Tuning a minibinder against AroM

The target was the AroM protein from Synergistales, or possibly one domain of it. The site ran from a helix carrying Asp142, Glu145 and Asn146, through a loop holding Pro153, to a strand containing Val155 and Arg156.

Target sequence: MKKVIGTVTIGQSPRTDVIPDVASILGPDIEIREAGALDGLSPEIIASFAPGEGDYVLVTRLADGTSVQVAEQHITPRIHEKIAEHFTGGIPVVLLLCTGEFPDFETGGLLIRPQKVLFNAVAAVAKGMRIGILTPSPEQVDQSENRWGSLSPFVRAVPSSPYVNAMEAARTAAEELKEWKAEITVLDCIGYTLAIRSLVREITDRPVLLARGVAASMVKELIG

Starting binder, 63 residues: SRRAYRRKLQDRFIATFEKLYAQPPTAEVKQLLADLKEAWAEFRKATTIAEFDAIYAYLKTLQ

The predicted pose of the binder on its target:
């Protein structure tokens, strides 16, 4: 009677940095079955996926918690395979734990893309508002403000690493967005945690939308 | 730098939108807002200094 969902990550499962938060949102009656595009591969094969000149770069985590850069062309077919394996195994909903630009997959069920879910949730409730955004690195600020700027001209992106000194980075970013008078803050990376959401909400005293939170909540609504 | 210039332009867009939204919604203000929204859409796509210069020149006309 326990319901099951699948997850797929670019790197290796288990994603101990993501799945506990997702599980806490879904509750104890939903089982999560994880898969990763790099599962079962040797370090030598993974190293052979390193990006070269002109490749689209993906950054992800190995099972040991370390980060790796891989070229997208090696990863996309493997993600598709893992998604298909979940659906073929009878899992009705798959949560994709990545933010890359992937082609449309032919699917046998409901595929949840956190980036799309988050964007459309913000569009539904915050169009025209002063939208603060946490984005993982300084290099992403312009791209982030451009993307979120389609929903409102009042946008401010602040870099905040979800991985390095993450709580202090989030505190500093939230203080900047409070000073800027953000009316809502978007935590625009699967890497931001429930703890970071709580901290940003506390500091800004305004609504916060979290990528992993909104995506997991949609999964829960879908399967109950 | 180009990033710093882009930031300056965005801050100016925000201030200009705030100024126009605070005014009575006359036909003139509505037209200025429509033009500013179009410029904003162009700014979001802009990548070169020349494009930023053209946008800055436009924004200066709305002082």
């Amino acid at each position: 009677m326990k319901k099951v969902i699948g997850t797929v990550t670019i790197g290796q499962s288990p994603r101990t940095d993501v799945i506990p938060d997702v599980a806490s949102i879904l509750g104890p009656d939903i089982e999560i079955r994880e898969a990763g595009a790099l599962d079962g591969l040797s370090p030598e094969i993974i190293a052979s996926f390193a990006p070269g000149e002109g490749d689209y770069v993906l950054v992800t985590r190995l099972a040991d918690g370390t980060s790796v850069q891989v070229a997208e062309q090696h990863i996309t077919p493997r993600i598709h395979e893992k998604i298909a394996e979940h659906f073929t195994g009878g899992i009705p909903v798959v949560l994709l734990l990545c933010t890359g630009e992937f082609p449309d997959f032919e699917t046998g069920g409901l595929l949840i893309r956190p980036q799309k879910v988050l964007f459309n949730a913000v569009a539904a409730v915050a169009k025209g508002m002063r939208i603060g955004i946490l984005t993982p690195s300084p290099e992403q600020v312009d791209q982030s403000e451009n993307r979120w700027g389609s929903l409102s001209p009042f946008v401010r992106a602040v870099p905040s690493s979800p991985y390095v000194n993450a709580m202090e980075a989030a505190r500093t970013a939230a203080e900047e967005l409070k000073e800027w008078k953000a009316e809502i803050t978007v935590l625009d990376c699967i890497g931001y945690t429930l703890a970071i959401r709580s901290l940003v909400r506390e500091i800004t005293d305004r609504p916060v939308l979290l990528a992993r939170g909104v995506a997991a909540s949609m999964v829960k609504e879908l399967i109950g | 730098s180009r990033r710093a210039y882009r930031r300056k332009l965005q801050d100016r867009f925000i201030a200009t939108f705030e100024k126009l939204y605070a005014q009575p919604p006359t036909a003139e203000v509505k037209q200025l807002l429509a033009d500013l929204k179009e410029a904003w859409a162009e700014f979001r796509k802009a990548t070169t200094i020349a494009e930023f210069d053209a946008i800055y020149a436009y924004l200066k006309t709305l002082q």

Nothing here was measured: the structures were predicted, and every verdict on binding was inferred from them. The binder met the site with two helices, and each round tested one mutation on the current lead, the best design up to that point.

1. Gln10→Trp changed a residue in the binder's first helix that hydrogen-bonded to the target's Glu145 and to the backbone of Val155. The mutation lowered predicted affinity and was dropped. The variant could not be placed reliably on the target. A rigid double ring may have been too bulky for a spot so close to the target's backbone.

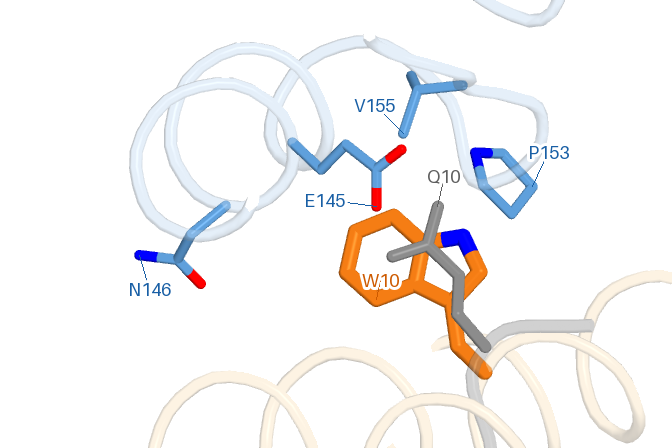
Gln10→Trp near target Glu145, Asn146, Pro153 and Val155, with the old side chain gray, the new one orange and target residues blue. These views use one predicted model apiece and draw its polar contacts as dashes; the discussion ignores those that don't recur across predictions.

2. Arg7→His replaced a first-helix arginine that formed a salt bridge with the target's Glu145 and lay against Arg156, despite their shared positive charge. The change was unfavorable for predicted binding, so arginine stayed. The variant's position was uncertain, but a shorter, mostly neutral histidine would probably struggle to keep that salt bridge.

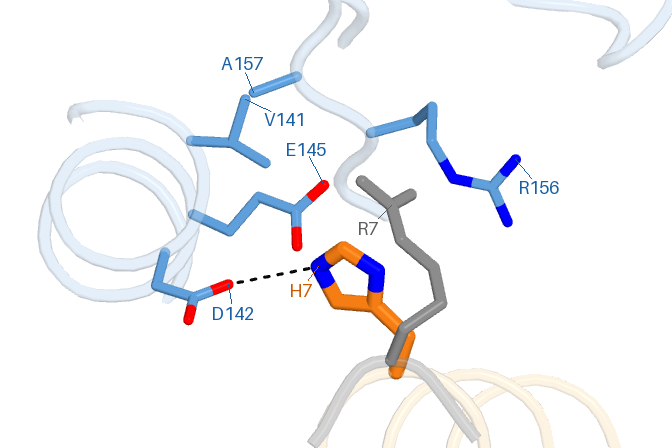
Arg7→His beside target Val141, Asp142, Glu145, Arg156 and Ala157.

3. Arg3→Asn altered a residue near the start of the binder that only grazed the target's Pro138, Glu139 and Asp142. According to the model, it decreased binding, and it was set aside. No dependable complex emerged. Arginine may have suited this acidic patch, though such faint contacts hardly explained the loss.

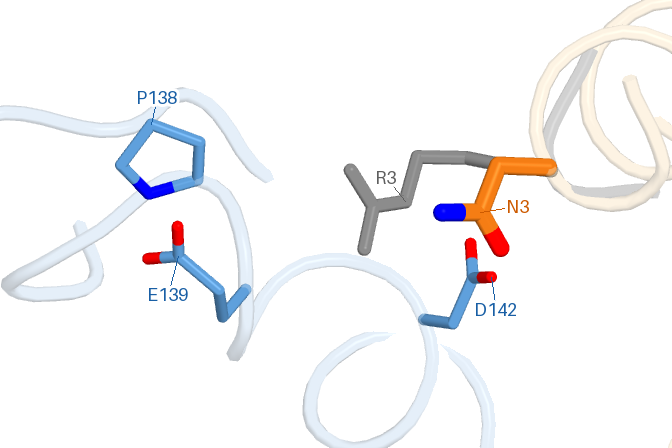
Arg3→Asn near target Pro138, Glu139 and Asp142.

4. Arg44→Glu reversed a charge on the binder's second helix, where arginine hydrogen-bonded to the backbone of the target's Asn146 and rested against Gly149 and Ser150. The variant's predicted binding was worse than the current lead's, which stood. Its docking was unresolved. Arginine's flat, hydrogen-donating guanidinium tip likely suited the exposed backbone there, and glutamate had nothing similar to offer.

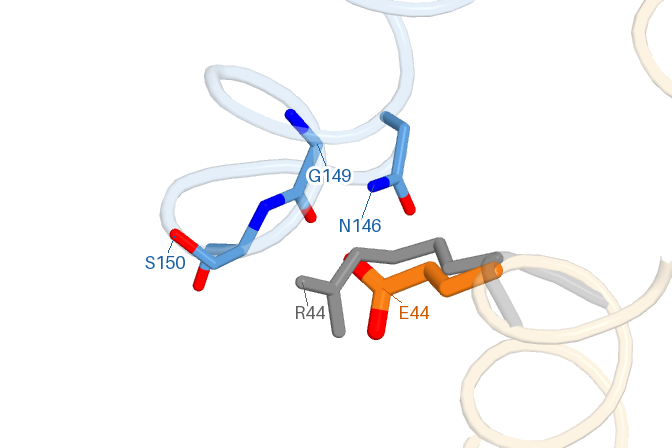
Arg44→Glu laid onto the earlier design's pose, with target Asn146, Gly149 and Ser150.

5. Phe17→His swapped a first-helix ring that leaned on the target's Pro153 and Phe154. Compared with the current lead, it produced looser predicted binding and was discarded. The model did not settle on an arrangement. That greasy patch probably preferred a broad, nonpolar ring to a smaller, polar one.

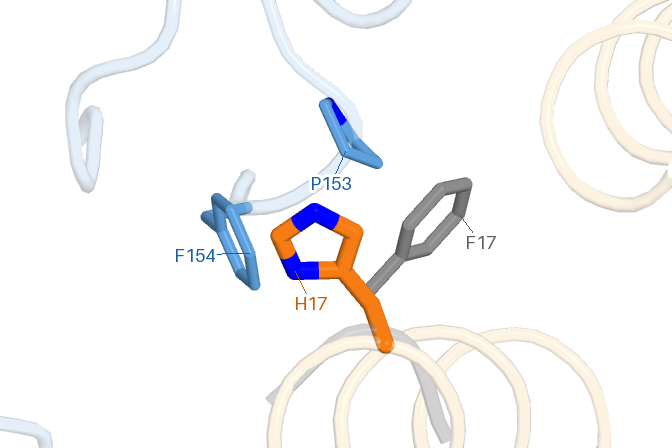
Phe17→His overlaid on the earlier design's pose, beside target Pro153 and Phe154.

6. Arg6→His changed a first-helix residue that lay against the target's Asp142 without a steady salt bridge. With this mutation the complex was expected to be more stable, and the variant became the current lead. His6 still touched Asp142 and now hydrogen-bonded to both it and Asn146. The compact ring apparently placed its nitrogens better than arginine had, outweighing the loss of the binder's Gln10 hydrogen bond to target Glu145.

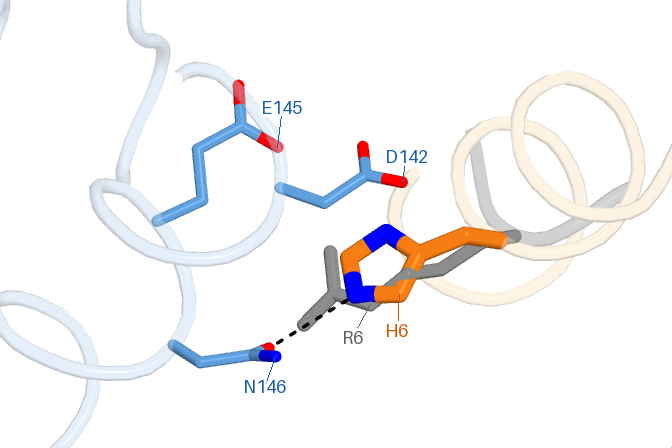
Arg6→His with target Asp142, Glu145 and Asn146.

7. Arg12→Met replaced a first-helix residue with no consistent target contact. It raised predicted affinity and joined His6 in the current lead. Met12 made no lasting contact either, so the interface did not explain the gain. An effect on the binder's own fold was possible, but unproven.

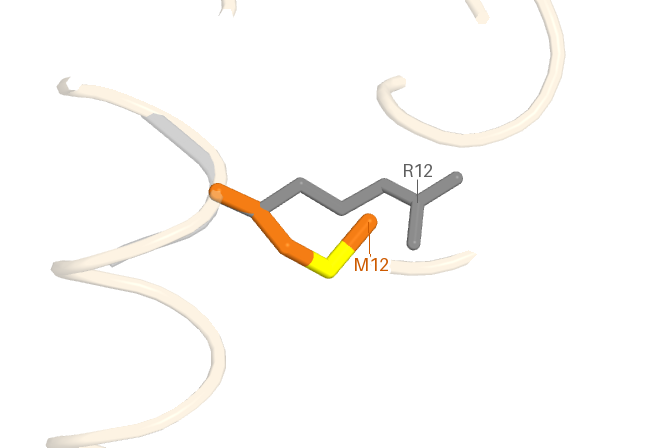
Arg12→Met, with no target residue close enough to draw.

8. Lys19→Arg exchanged one positive side chain for another further along that helix, again without steady target contact. It was strongly unfavorable for computed binding and was not kept. The model could no longer position the binder with any certainty, and the contacts offered no reason why.

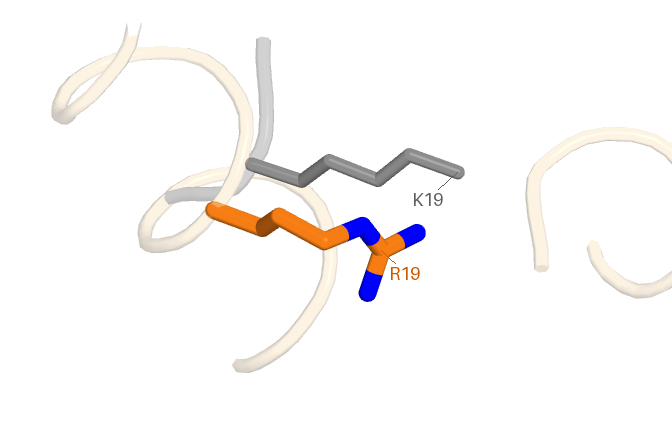
Lys19→Arg, with no target residue within drawing range.

9. Arg3→Lys returned to the binder residue that brushed the target's Pro138, Glu139 and Asp142, this time preserving its charge. In the model, binding decreased sharply, and Arg3 remained. The complex was again poorly defined. With both asparagine and lysine falling short, positive charge alone seemed insufficient, though the sparse contacts left arginine's advantage unexplained.

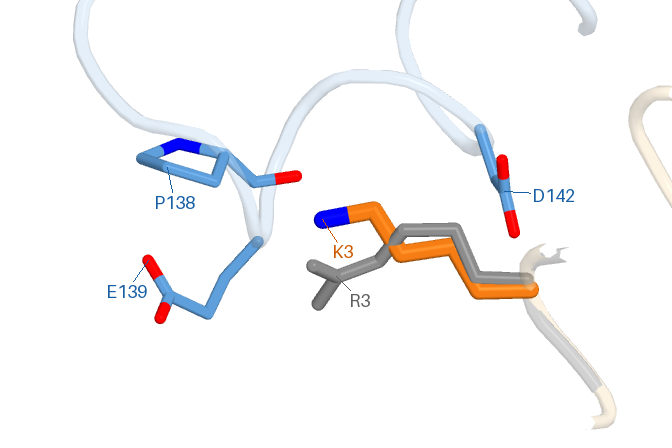
Arg3→Lys placed on the earlier design's pose, near target Pro138, Glu139 and Asp142.

10. Ile14→Phe enlarged a first-helix side chain that nestled against the target's Phe154. Predicted binding came out far worse than for the current lead, so isoleucine was retained. No trustworthy binding mode appeared. Both residues are hydrophobic, which suggested a problem of shape: the ring may have crowded a space that isoleucine already filled.

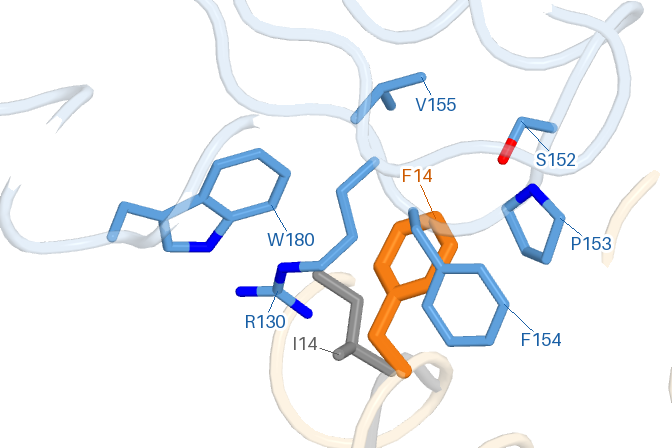
Ile14→Phe laid onto the earlier design's pose, among target Arg130, Ser152, Pro153, Phe154, Val155 and Trp180.

11. Arg44→Lys revisited the binder's second helix. In the current lead, Arg44 touched the target's Asn146, Gly149 and Ser150, and its hydrogen bonding with Asn146 involved the backbone of each. Lysine produced much looser modelled binding and was dropped. The variant's placement was unreliable. Since lysine kept the charge and, like glutamate, still lost, the guanidinium's shape and multiple donors probably mattered.

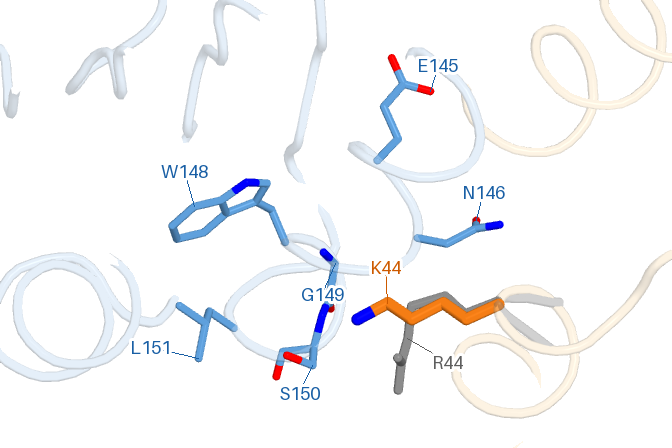
Arg44→Lys overlaid on the earlier design's pose, with target Glu145, Asn146, Trp148, Gly149, Ser150 and Leu151.

12. Phe17→Leu put an aliphatic side chain where the binder's ring met the target's Pro153 and Phe154. The complex was predicted to be far less stable, and phenylalanine stayed. The model found no convincing fit. Histidine had offered a ring and leucine offered hydrophobicity, but this patch seemed to need both together.

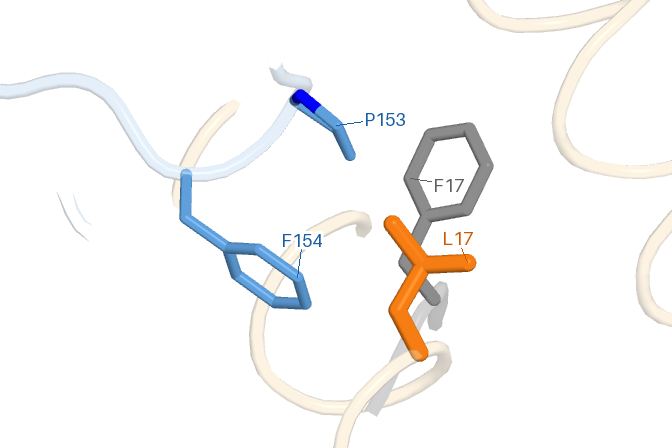
Phe17→Leu next to target Pro153 and Phe154.

13. Gln10→Met changed a binder residue whose remaining hydrogen bond went to the backbone of the target's Val155. Predicted affinity was essentially unchanged, so the current lead kept glutamine. Met10 lay against the target's Glu145 and Val155, while the binder's Trp40 lost its contact with Val155. The new packing may have roughly offset these lost interactions, with slender methionine fitting where tryptophan apparently had not.

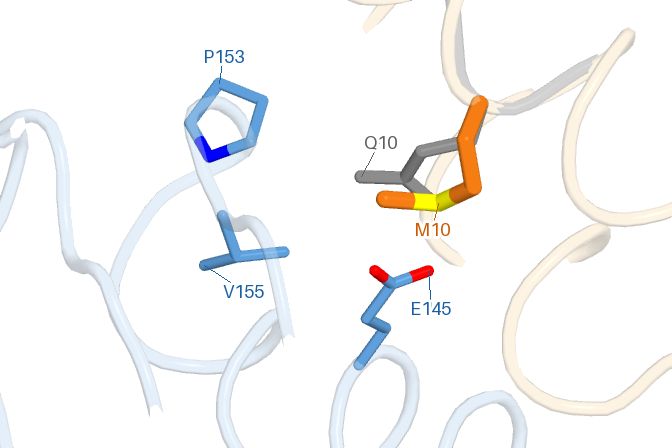
Gln10→Met with target Glu145, Pro153 and Val155.

14. Trp40→Thr shrank a second-helix residue that hydrogen-bonded to the backbone of the target's Gly149 and covered Gly149, Pro153 and Val155. It was highly unfavorable for predicted binding and was discarded. Where the variant sat was unclear. Short, branched threonine probably lacked the reach and flat face to cover this surface.

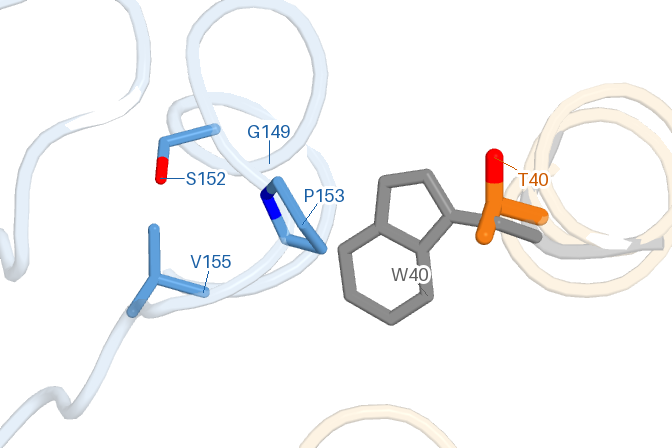
Trp40→Thr placed on the earlier design's pose, near target Gly149, Ser152, Pro153 and Val155.

15. Trp40→His put a single ring at the same binder position, facing the target's Gly149, Pro153 and Val155. According to the model, it greatly increased binding, and it entered the current lead. His40 rested on Gly149 and Pro153, without the old hydrogen bond or the Val155 contact. In this design the binder's Gln10 also hydrogen-bonded to the backbone of target Pro153, and Arg7 to that of Ala157. A smaller ring may have let the binder seat better while preserving coverage that threonine could not, though the contacts did not fully explain so large a gain.

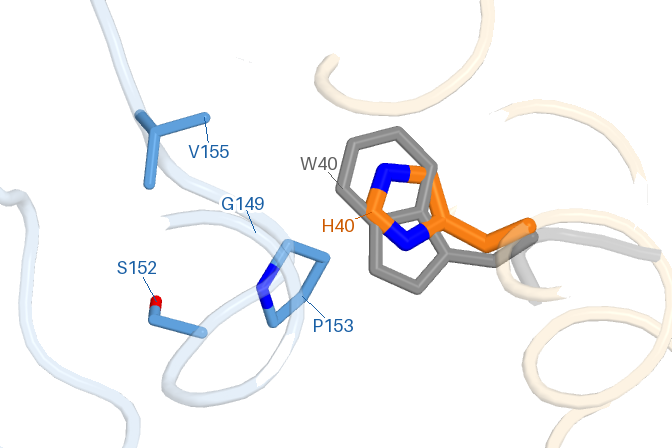
Trp40→His beside target Gly149, Ser152, Pro153 and Val155.

The best design overall carried Arg6→His, Arg12→Met and Trp40→His. Its predicted binding was far better than the starting binder's, and its interface was modelled with confidence.

Final sequence: SRRAYHRKLQDMFIATFEKLYAQPPTAEVKQLLADLKEAHAEFRKATTIAEFDAIYAYLKTLQ

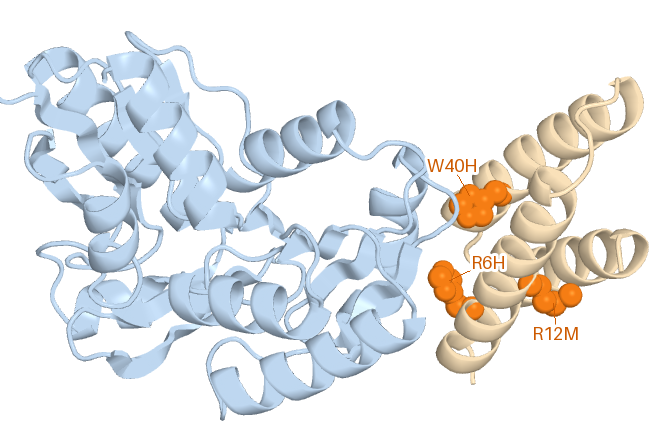
The final complex, with the target pale blue, the binder pale orange and the side chains that differed from the start as orange spheres.

So what did this target want? The predictions favored a hydrophobic cluster around its Pro153 and Phe154, built from the binder's Ile14 and Phe17. The binder's Tyr21 and Glu18 also touched Phe154, and Glu18 formed a salt bridge with target Arg130, though neither binder residue was varied. Position 40 did best with a compact ring over the target's Gly149 and Pro153.

Along the target's helix, the predictions favored histidine at binder position 6 for hydrogen bonds to Asp142 and Asn146, arginine at 7 to pair with Glu145, and arginine at 44 against Asn146, Gly149 and Ser150. Position 10 accepted a slim, flexible glutamine or methionine beside Val155. For unclear reasons, the binder also fared better with Arg3, Met12 and Lys19 than with the alternatives tried.

The predictions argued against bulky rings at binder positions 10 and 14, a short side chain at 40, and histidine or leucine at 17. They also warned against treating lysine and arginine as interchangeable, since all three such swaps sharply weakened computed binding.